Designing a minibinder for Helicobacter RbfA

The target is the 30S ribosome-binding factor RbfA from Helicobacter.

Target sequence: MQSRVIQQKREAFLKEIINEVFSSLHNEELNTLEIVDVRCSRGKYSAKIFIEASRLSKTQKQNIQKEFKRAKPFIQSSILHASKWFNAPKLILCFDSALQRQNKLDMIFAQISSERDDKGIA

Starting binder: NEKLIEALRYFVRFQRKVAEIYDRFSADMTPEEREELFGGSAEERERELREAEELLARLEAEQ

Predicted starting complex, target first:
């Protein structure tokens, strides 16, 4: 229970940091991206950055990946400085409508359940 | 030089935002949770930001 809470806090913290890093970039293809979630692997030197992709073409996704790859060392350095971890996580950019659908289903189930499960995904 | 000043402005602005995020996330954590989630202490983070702010102020005054 405690470790699950810590993992959720780690991912939420990392999401906030990554939002700040992306928004601070001068690259318009990166600084306009909507980050919907960040998931860190357990044990963990990797993080997946989930990007809202409903309005992105295949060509736009390819170009975003290219620009992300170019910017990755700077982004990782920024995360390292912010977290003060020993290593920056390996970053993977994901364009995933399956995540979008899953998040909507999770929201619907939370609304239906009425148990007042305030696992605030915020 | 101006490149150094621009890089330091970015670093200071970014670290101020990080300090705000850190304060929010750490407010309801135990010391053990803070150490597991974050590297470095709050005091170390505050000192580093203050030193960067002071350096930036000196460099901008020299322009």
């Amino acid at each position: 229970m405690q470790s699950r809470v810590i993992q959720q806090k780690r991912e939420a913290f990392l999401k906030e940091i990554i939002n700040e890093v992306f928004s601070s970039l001068h690259n318009e293809e990166l600084n306009t991206l909507e980050i919907v979630d960040v998931r860190c692997s357990r044990g963990k030197y990797s993080a997946k950055i989930f990007i809202e992709a409903s309005r992105l073409s295949k060509t736009q996704k390819q170009n975003i990946q290219k620009e992300f790859k170019r910017a990755k060392p700077f982004i990782q350095s920024s995360i390292l400085h912010a977290s003060k971890w020993f290593n920056a996580p390996k970053l993977i950019l994901c364009f995933d409508s399956a995540l979008q659908r899953q998040n909507k289903l999770d929201m619907i189930f939370a609304q239906i359940s009425s148990e007042r499960d305030d696992k605030g995904i915020a | 030089n101006e490149k150094l000043i621009e890089a330091l402005r970015y670093f200071v602005r970014f670290q101020r935002k990080v300090a705000e995020i850190y304060d929010r996330f750490s407010a309801d954590m135990t010391p053990e949770e803070r150490e597991e989630l974050f590297g470095g202490s709050a005091e170390e983070r505050e000192r580093e930001l203050r030193e960067a702010e002071e350096l930036l102020a000196r460099l901008e005054a020299e322009q």

All structures and binding effects here are computed estimates, and only experiments could confirm them.

1. The starting binder serves as the parent sequence. Its Arg24, in the first helix, forms a salt bridge with target Glu16, and its loop residue Phe38 rests against target Phe13. What does Arg24Ile + Phe38Ile do? Predicted affinity is lower, so the parent sequence stays. Ile38 still meets target Phe13, but Ile24 finds no lasting partner. Either the lost charge pair or the missing aromatic ring could be responsible.

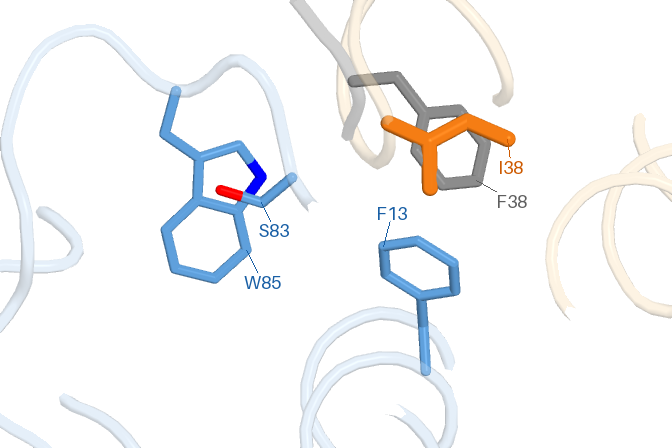
Phe38Ile is shown with the old side chain in gray, the new one in orange, and target Phe13, Ser83 and Trp85 in blue. Throughout, dashed lines are the polar contacts of just the one model drawn; only those that persist from model to model count as bonds in the text.

2. Binder Gly39, in the loop, makes a backbone-to-backbone hydrogen bond with target Ser83. How does Arg24Glu + Gly39Lys fare, given Arg24's bridge to target Glu16? The pair is predicted to be tolerated, without gain, and is not kept. Neither new residue holds a steady contact, but binder Ser41 and Glu44 engage target Lys84, perhaps compensating. The Arg24 bridge appears dispensable here.

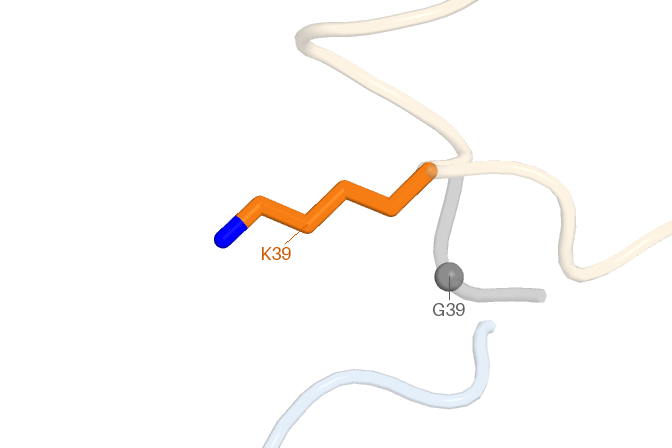
Gly39Lys is shown with the old binder laid onto the new pose and no target residue near enough to draw.

3. What happens when binder Phe38, which touches target Phe13, gains a hydroxyl through Phe38Tyr? The swap is predicted to impair binding and is dropped. Tyr38 lies against target Ser83 and Lys84 instead, while binder Arg45 loses its hold on target Ala82, Ser83 and Lys84. In this sequence, the ring may compete with the arginine.

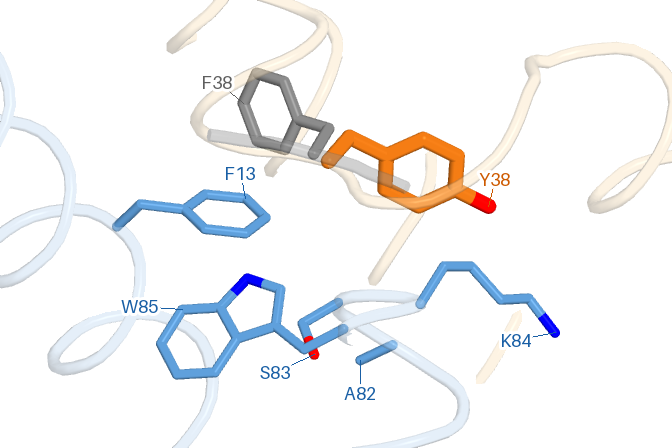
Phe38Tyr is shown with target Phe13, Ala82, Ser83, Lys84 and Trp85.

4. Glu48, in the binder's third helix, pairs with target Lys84. What follows from Glu48Tyr? It is predicted to be harmless but no better, leaving the parent sequence unchanged. Tyr48 makes no stable contact, and several hydrogen bonds to the target's backbone disappear. The salt bridge probably adds little, as is common for charge pairs exposed to water.

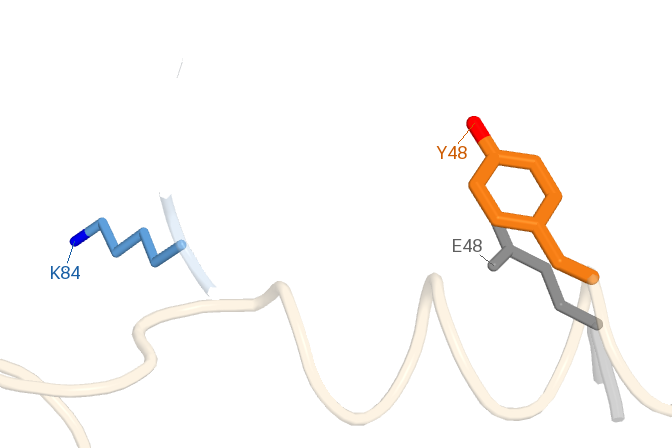
Glu48Tyr is shown with target Lys84.

5. Binder Lys17 lies against target Glu20, while binder Arg45 touches target Lys84 and hydrogen-bonds to the backbone of Ala82 and Ser83. What is the effect of Lys17Glu + Arg45Leu? The variant is far less likely to bind, by the model, and is discarded. No reliable bound structure emerges. Glu17 might repel target Glu20, and leucine's side chain cannot donate hydrogen bonds, but the two effects cannot be separated.

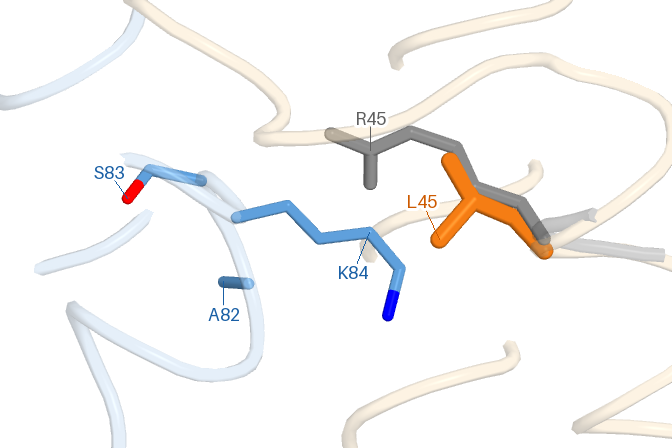
Arg45Leu, laid onto the earlier design's pose, is shown with target Ala82, Ser83 and Lys84.

6. Ile21, in the binder's first helix, nestles among target Phe13, Glu16 and Ile17, and binder Met29, in a loop, touches target Lys9. How does Ile21Ala + Met29Glu compare? It is predicted to be damaging and is set aside. Ala21 reaches only target Phe13. Glu29 bridges to target Lys9, but binder Glu36 loses its bridge to target Arg10. Reduced hydrophobic packing is a plausible cause.

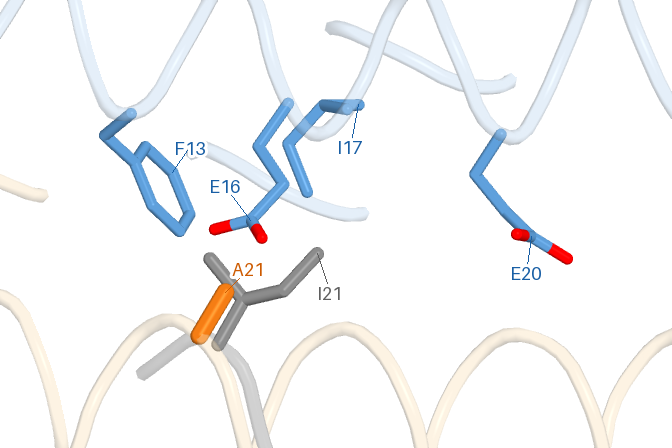
Ile21Ala is shown with target Phe13, Glu16, Ile17 and Glu20.

7. Leu37, in the binder's second helix, lies along target Lys9 and Arg10, and its backbone hydrogen-bonds to target Trp85. What does Leu37Glu + Glu48Trp do, given Glu48's bridge to target Lys84? Predicted affinity is lower, and neither swap is kept. Glu37 takes over the target Arg10 bridge from binder Glu36, while Trp48 has no steady partner. Since tyrosine at 48 is tolerated, suspicion falls on losing leucine's nonpolar packing, though tryptophan may contribute.

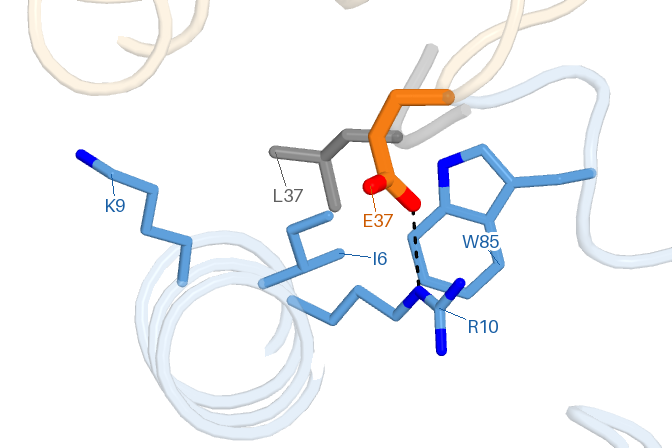
Leu37Glu is shown with target Ile6, Lys9, Arg10 and Trp85.

8. Phe25, late in the binder's first helix, sits against target Ala12, Phe13 and Glu16. What comes of Phe25Leu? The swap is predicted to improve binding and enters the parent sequence. Leu25 keeps target Ala12 and Phe13, and its backbone hydrogen-bonds to target Lys9. Binder Met29 and Glu33 now reach target Met1. The smaller hydrophobic side chain may let the helices settle together more snugly.

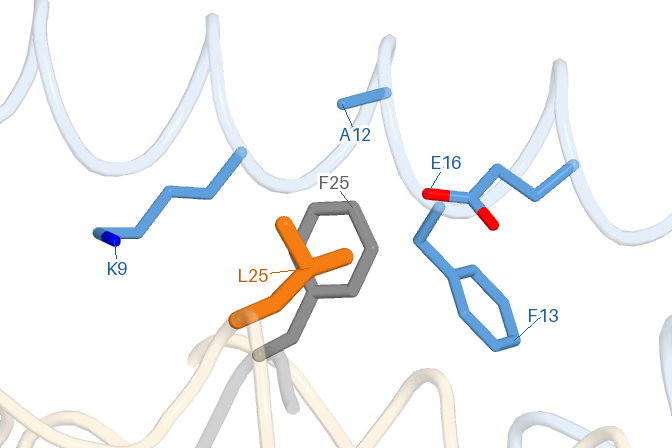
Phe25Leu is shown with target Lys9, Ala12, Phe13 and Glu16.

9. In the same helix, binder Gln15 grazes target His81, and binder Val18 contacts target Ile17 and Ala82. How does Gln15Met + Val18Ala fare? The pair is predicted to be advantageous, and both swaps are carried forward. Met15 rests on target His81, while Ala18 retains only target Ala82. A flexible nonpolar chain may cover the histidine better, and alanine may allow a closer approach, but neither is tested alone.

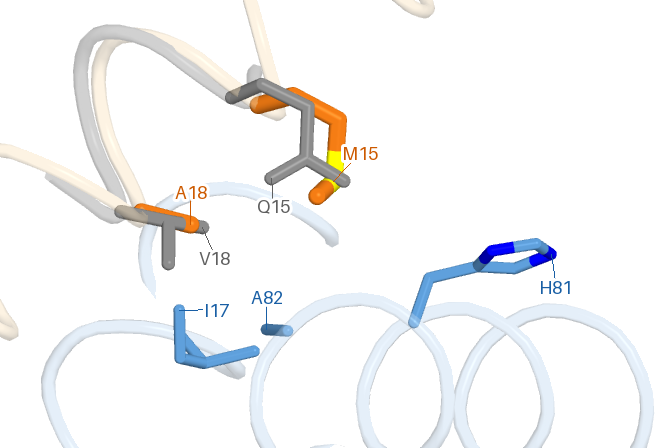
Gln15Met and Val18Ala are shown with target Ile17, His81 and Ala82.

10. Tyr22, in the binder's first helix, has no steady target contact, while Phe38 touches target Phe13. What about Tyr22Met + Phe38Tyr? Predicted affinity is higher, and this variant becomes the parent sequence. Met22 meets target Phe13, and Tyr38 moves to target Ser83 and Lys84. Phe38Tyr alone is predicted to be harmful in trial 3, so methionine may fill the space the ring vacates, although the swaps adopted since could also matter.

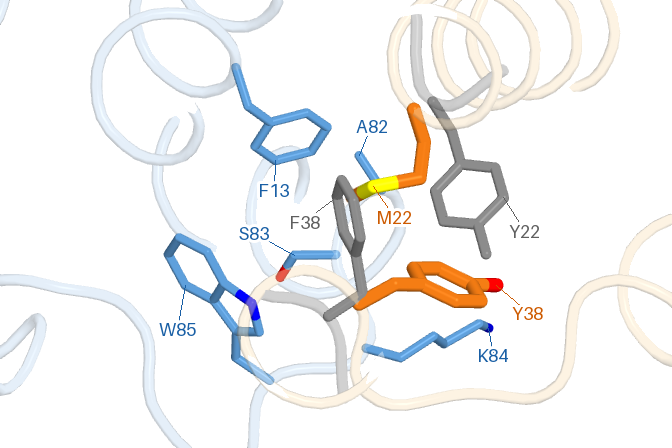
Tyr22Met and Phe38Tyr are shown with target Phe13, Ala82, Ser83, Lys84 and Trp85.

11. With binder Met22 against target Phe13, what does Met22Phe do? It is predicted to be harmful, so methionine stays. Phe22 only brushes target Phe13, and the hydrogen bond between binder Gly39 and target Ser83 is lost, as is binder Lys17's bridge to target Glu20. Like the original tyrosine, a rigid ring seems unable to reach where methionine bends.

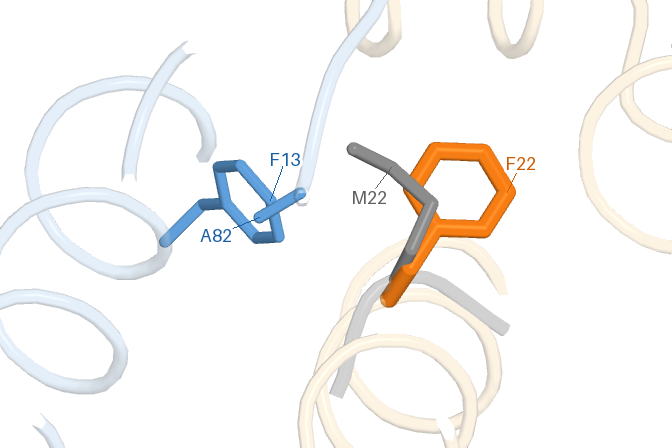
Met22Phe is shown with target Phe13 and Ala82.

12. Binder Leu25 contacts target Lys9, Ala12 and Phe13, and Gly39 bonds to the backbone of target Ser83. What is the result of Leu25Phe + Gly39Lys? Predicted affinity is much lower, and the pair is rejected. Phe25 regains target Glu16 but loses the hydrogen bond to Lys9. Lys39 keeps its backbone bond and touches target Lys84, which binder Tyr38 releases. Undoing trial 8 probably explains part of the drop, and lysine may fit this altered loop less well than in trial 2.

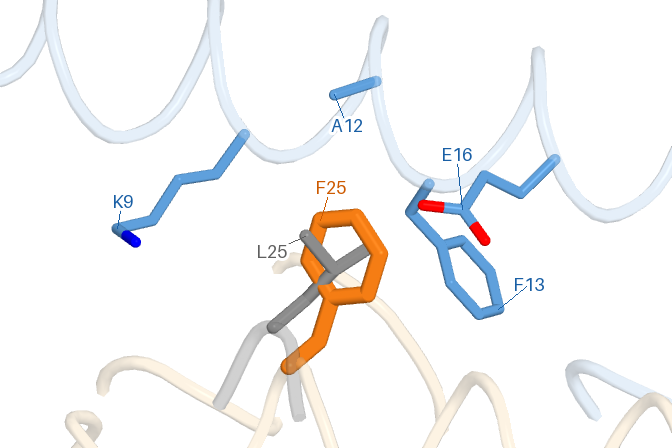
Leu25Phe is shown with target Lys9, Ala12, Phe13 and Glu16.

13. In the first helix, binder Phe11 leans on target His81, and Met22 on target Phe13. How does Phe11Gln + Met22Gln compare? The variant is less likely to bind, by the model, and is not adopted. Gln22 keeps target Phe13 and hydrogen-bonds to the backbone of target Ala82. However, Gln11 scarcely reaches target His81, and binder Met15 leaves it too. The added bond apparently cannot repay the lost nonpolar contact.

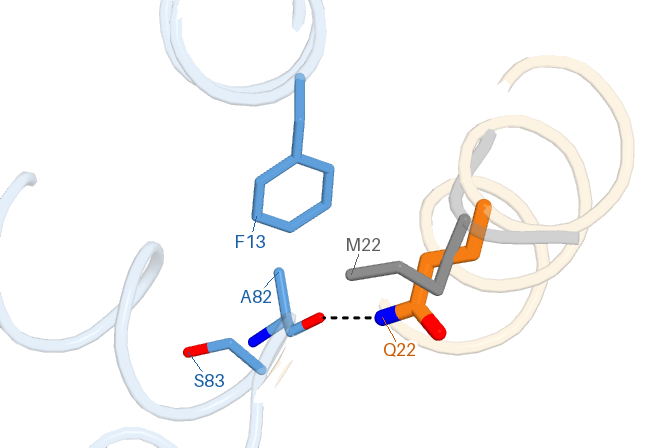
Met22Gln is shown with target Phe13, Ala82 and Ser83.

14. Binder Gly40, in the loop, lightly touches target Ser83 and Lys84. What does Gly40Ile change? It is predicted to impair binding, so glycine remains. Ile40 presses against target Lys84, but binder Tyr38 shifts from target Ser83 toward Phe13, which binder Ile21 no longer touches. A branched residue may restrict a loop shape that glycine adopts easily.

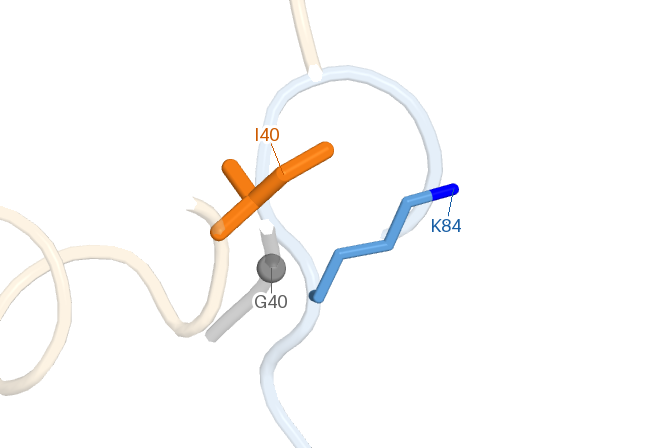
Gly40Ile is shown with target Lys84.

15. Phe14, in the binder's first helix, is surrounded by target Ile17, Glu20, Val21, Ser78 and Ala82, while Leu25 sits by target Lys9, Ala12 and Phe13. What follows from Phe14Arg + Leu25Phe? The pair is predicted to be severely damaging and is discarded. The model cannot place the binder with confidence. Earlier designs dock with Phe25, so a charge in the largely nonpolar pocket around position 14 is the likelier reason.

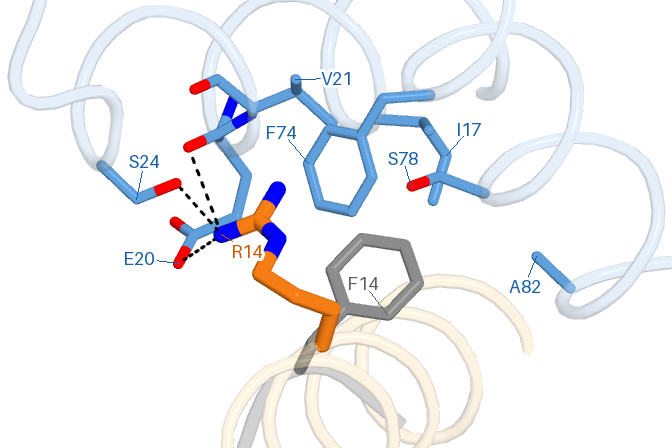
Phe14Arg is shown with target Ile17, Glu20, Val21, Ser24, Phe74, Ser78 and Ala82.

16. Asp28, in the loop after the binder's first helix, forms a salt bridge with target Lys9. How does Asp28Trp fare? Predicted affinity is far lower, and aspartate stays. Trp28 merely skims target Met1 and Lys9, and binder Tyr38 loses target Ser83 and Lys84. The bulky ring sacrifices a charge pair without finding a pocket, and may also distort the loop.

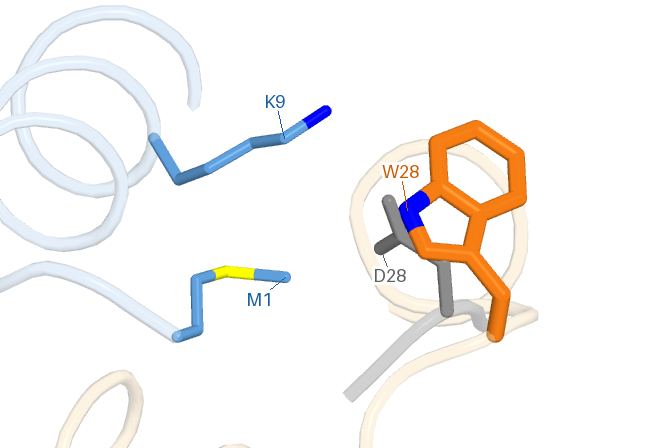
Asp28Trp is shown with target Met1 and Lys9.

17. Binder Arg24 bridges to target Glu16, next to Leu25 on target Lys9, Ala12 and Phe13. What does Arg24Leu + Leu25Arg do? It is predicted to be very harmful and is not kept. Leu24 has no lasting contact. Arg25 takes over the bridge and keeps target Ala12, but loses Phe13 and the bond to Lys9. As trial 2 tolerates losing Arg24, the charge at hydrophobic position 25 is the stronger suspect.

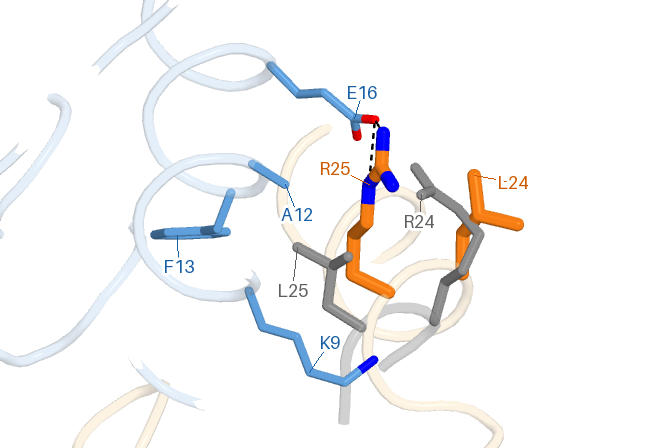
Arg24Leu and Leu25Arg are shown with target Lys9, Ala12, Phe13 and Glu16.

18. Binder Phe11 rests on target His81, and Ala18 on target Ala82. What is the effect of Phe11Tyr + Ala18Glu? The variant is much less likely to bind, by the model, and the parent sequence stands. Tyr11 hydrogen-bonds to target His81, and Glu18 to the backbone of target Ala82. Yet binder Tyr10, Phe14 and Lys17 lose interactions with target Ser24, Ala82 and Glu20, respectively. Forcing a carboxylate into a tight nonpolar site probably outweighs the new bonds, though tyrosine may share the blame.

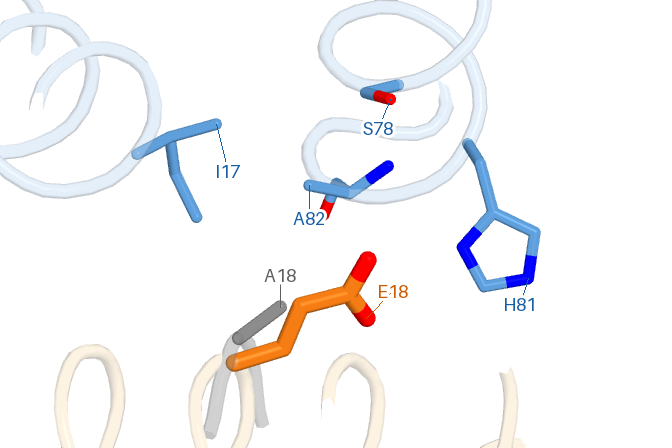
Ala18Glu is shown with target Ile17, Ser78, His81 and Ala82.

The best design overall comes from trial 10 and carries Gln15Met + Val18Ala + Tyr22Met + Phe25Leu + Phe38Tyr. Its interface is modelled with confidence, and its predicted affinity is far higher than the starting binder's.

Final binder: NEKLIEALRYFVRFMRKAAEIMDRLSADMTPEEREELYGGSAEERERELREAEELLARLEAEQ

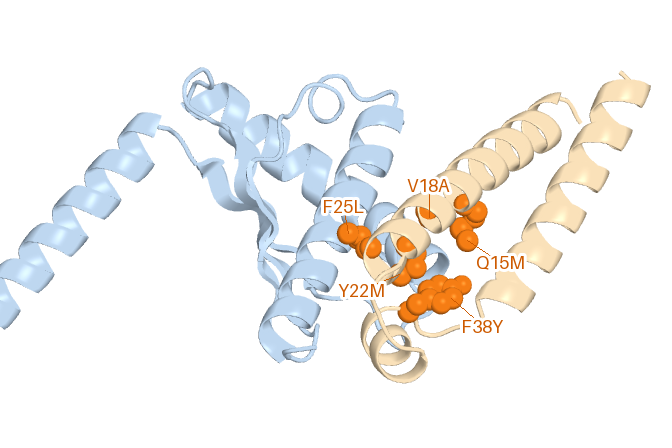
The whole final complex shows the target in pale blue and the binder in pale orange, with side chains that differ from the start as orange spheres.

The predictions favor a binder whose first helix presents a well-fitted hydrophobic face. Phe14 occupies the pocket around target Ile17, Val21 and Ala82, with a small Ala18 nearby. Phe11 and Met15 cover target His81, while Ile21, flexible Met22 and Leu25 gather around target Phe13. Further along, binder Leu37 lies against target Lys9 and Arg10.

Around this core, the model favors complementary polar groups: binder Tyr10 for target Ser24, Arg13 and Lys17 for target Glu20, Asp28 for target Lys9, and Glu36 for target Arg10. The bridges from binder positions 24 and 48 seem more expendable. Beside target Ser83 and Lys84, the preferred binder loop keeps Gly39 and Gly40, with Tyr38 favored only in a design that also has Met22.

The predictions argue against aromatic rings at binder positions 22, 25 and 28 and a branched residue at 40. From paired swaps, they also caution against charges at 14, 18, 25 and 37, an acid at 17, and shrinking Ile21. New hydrogen bonds and salt bridges are not predicted to pay off when they cost hydrophobic fit.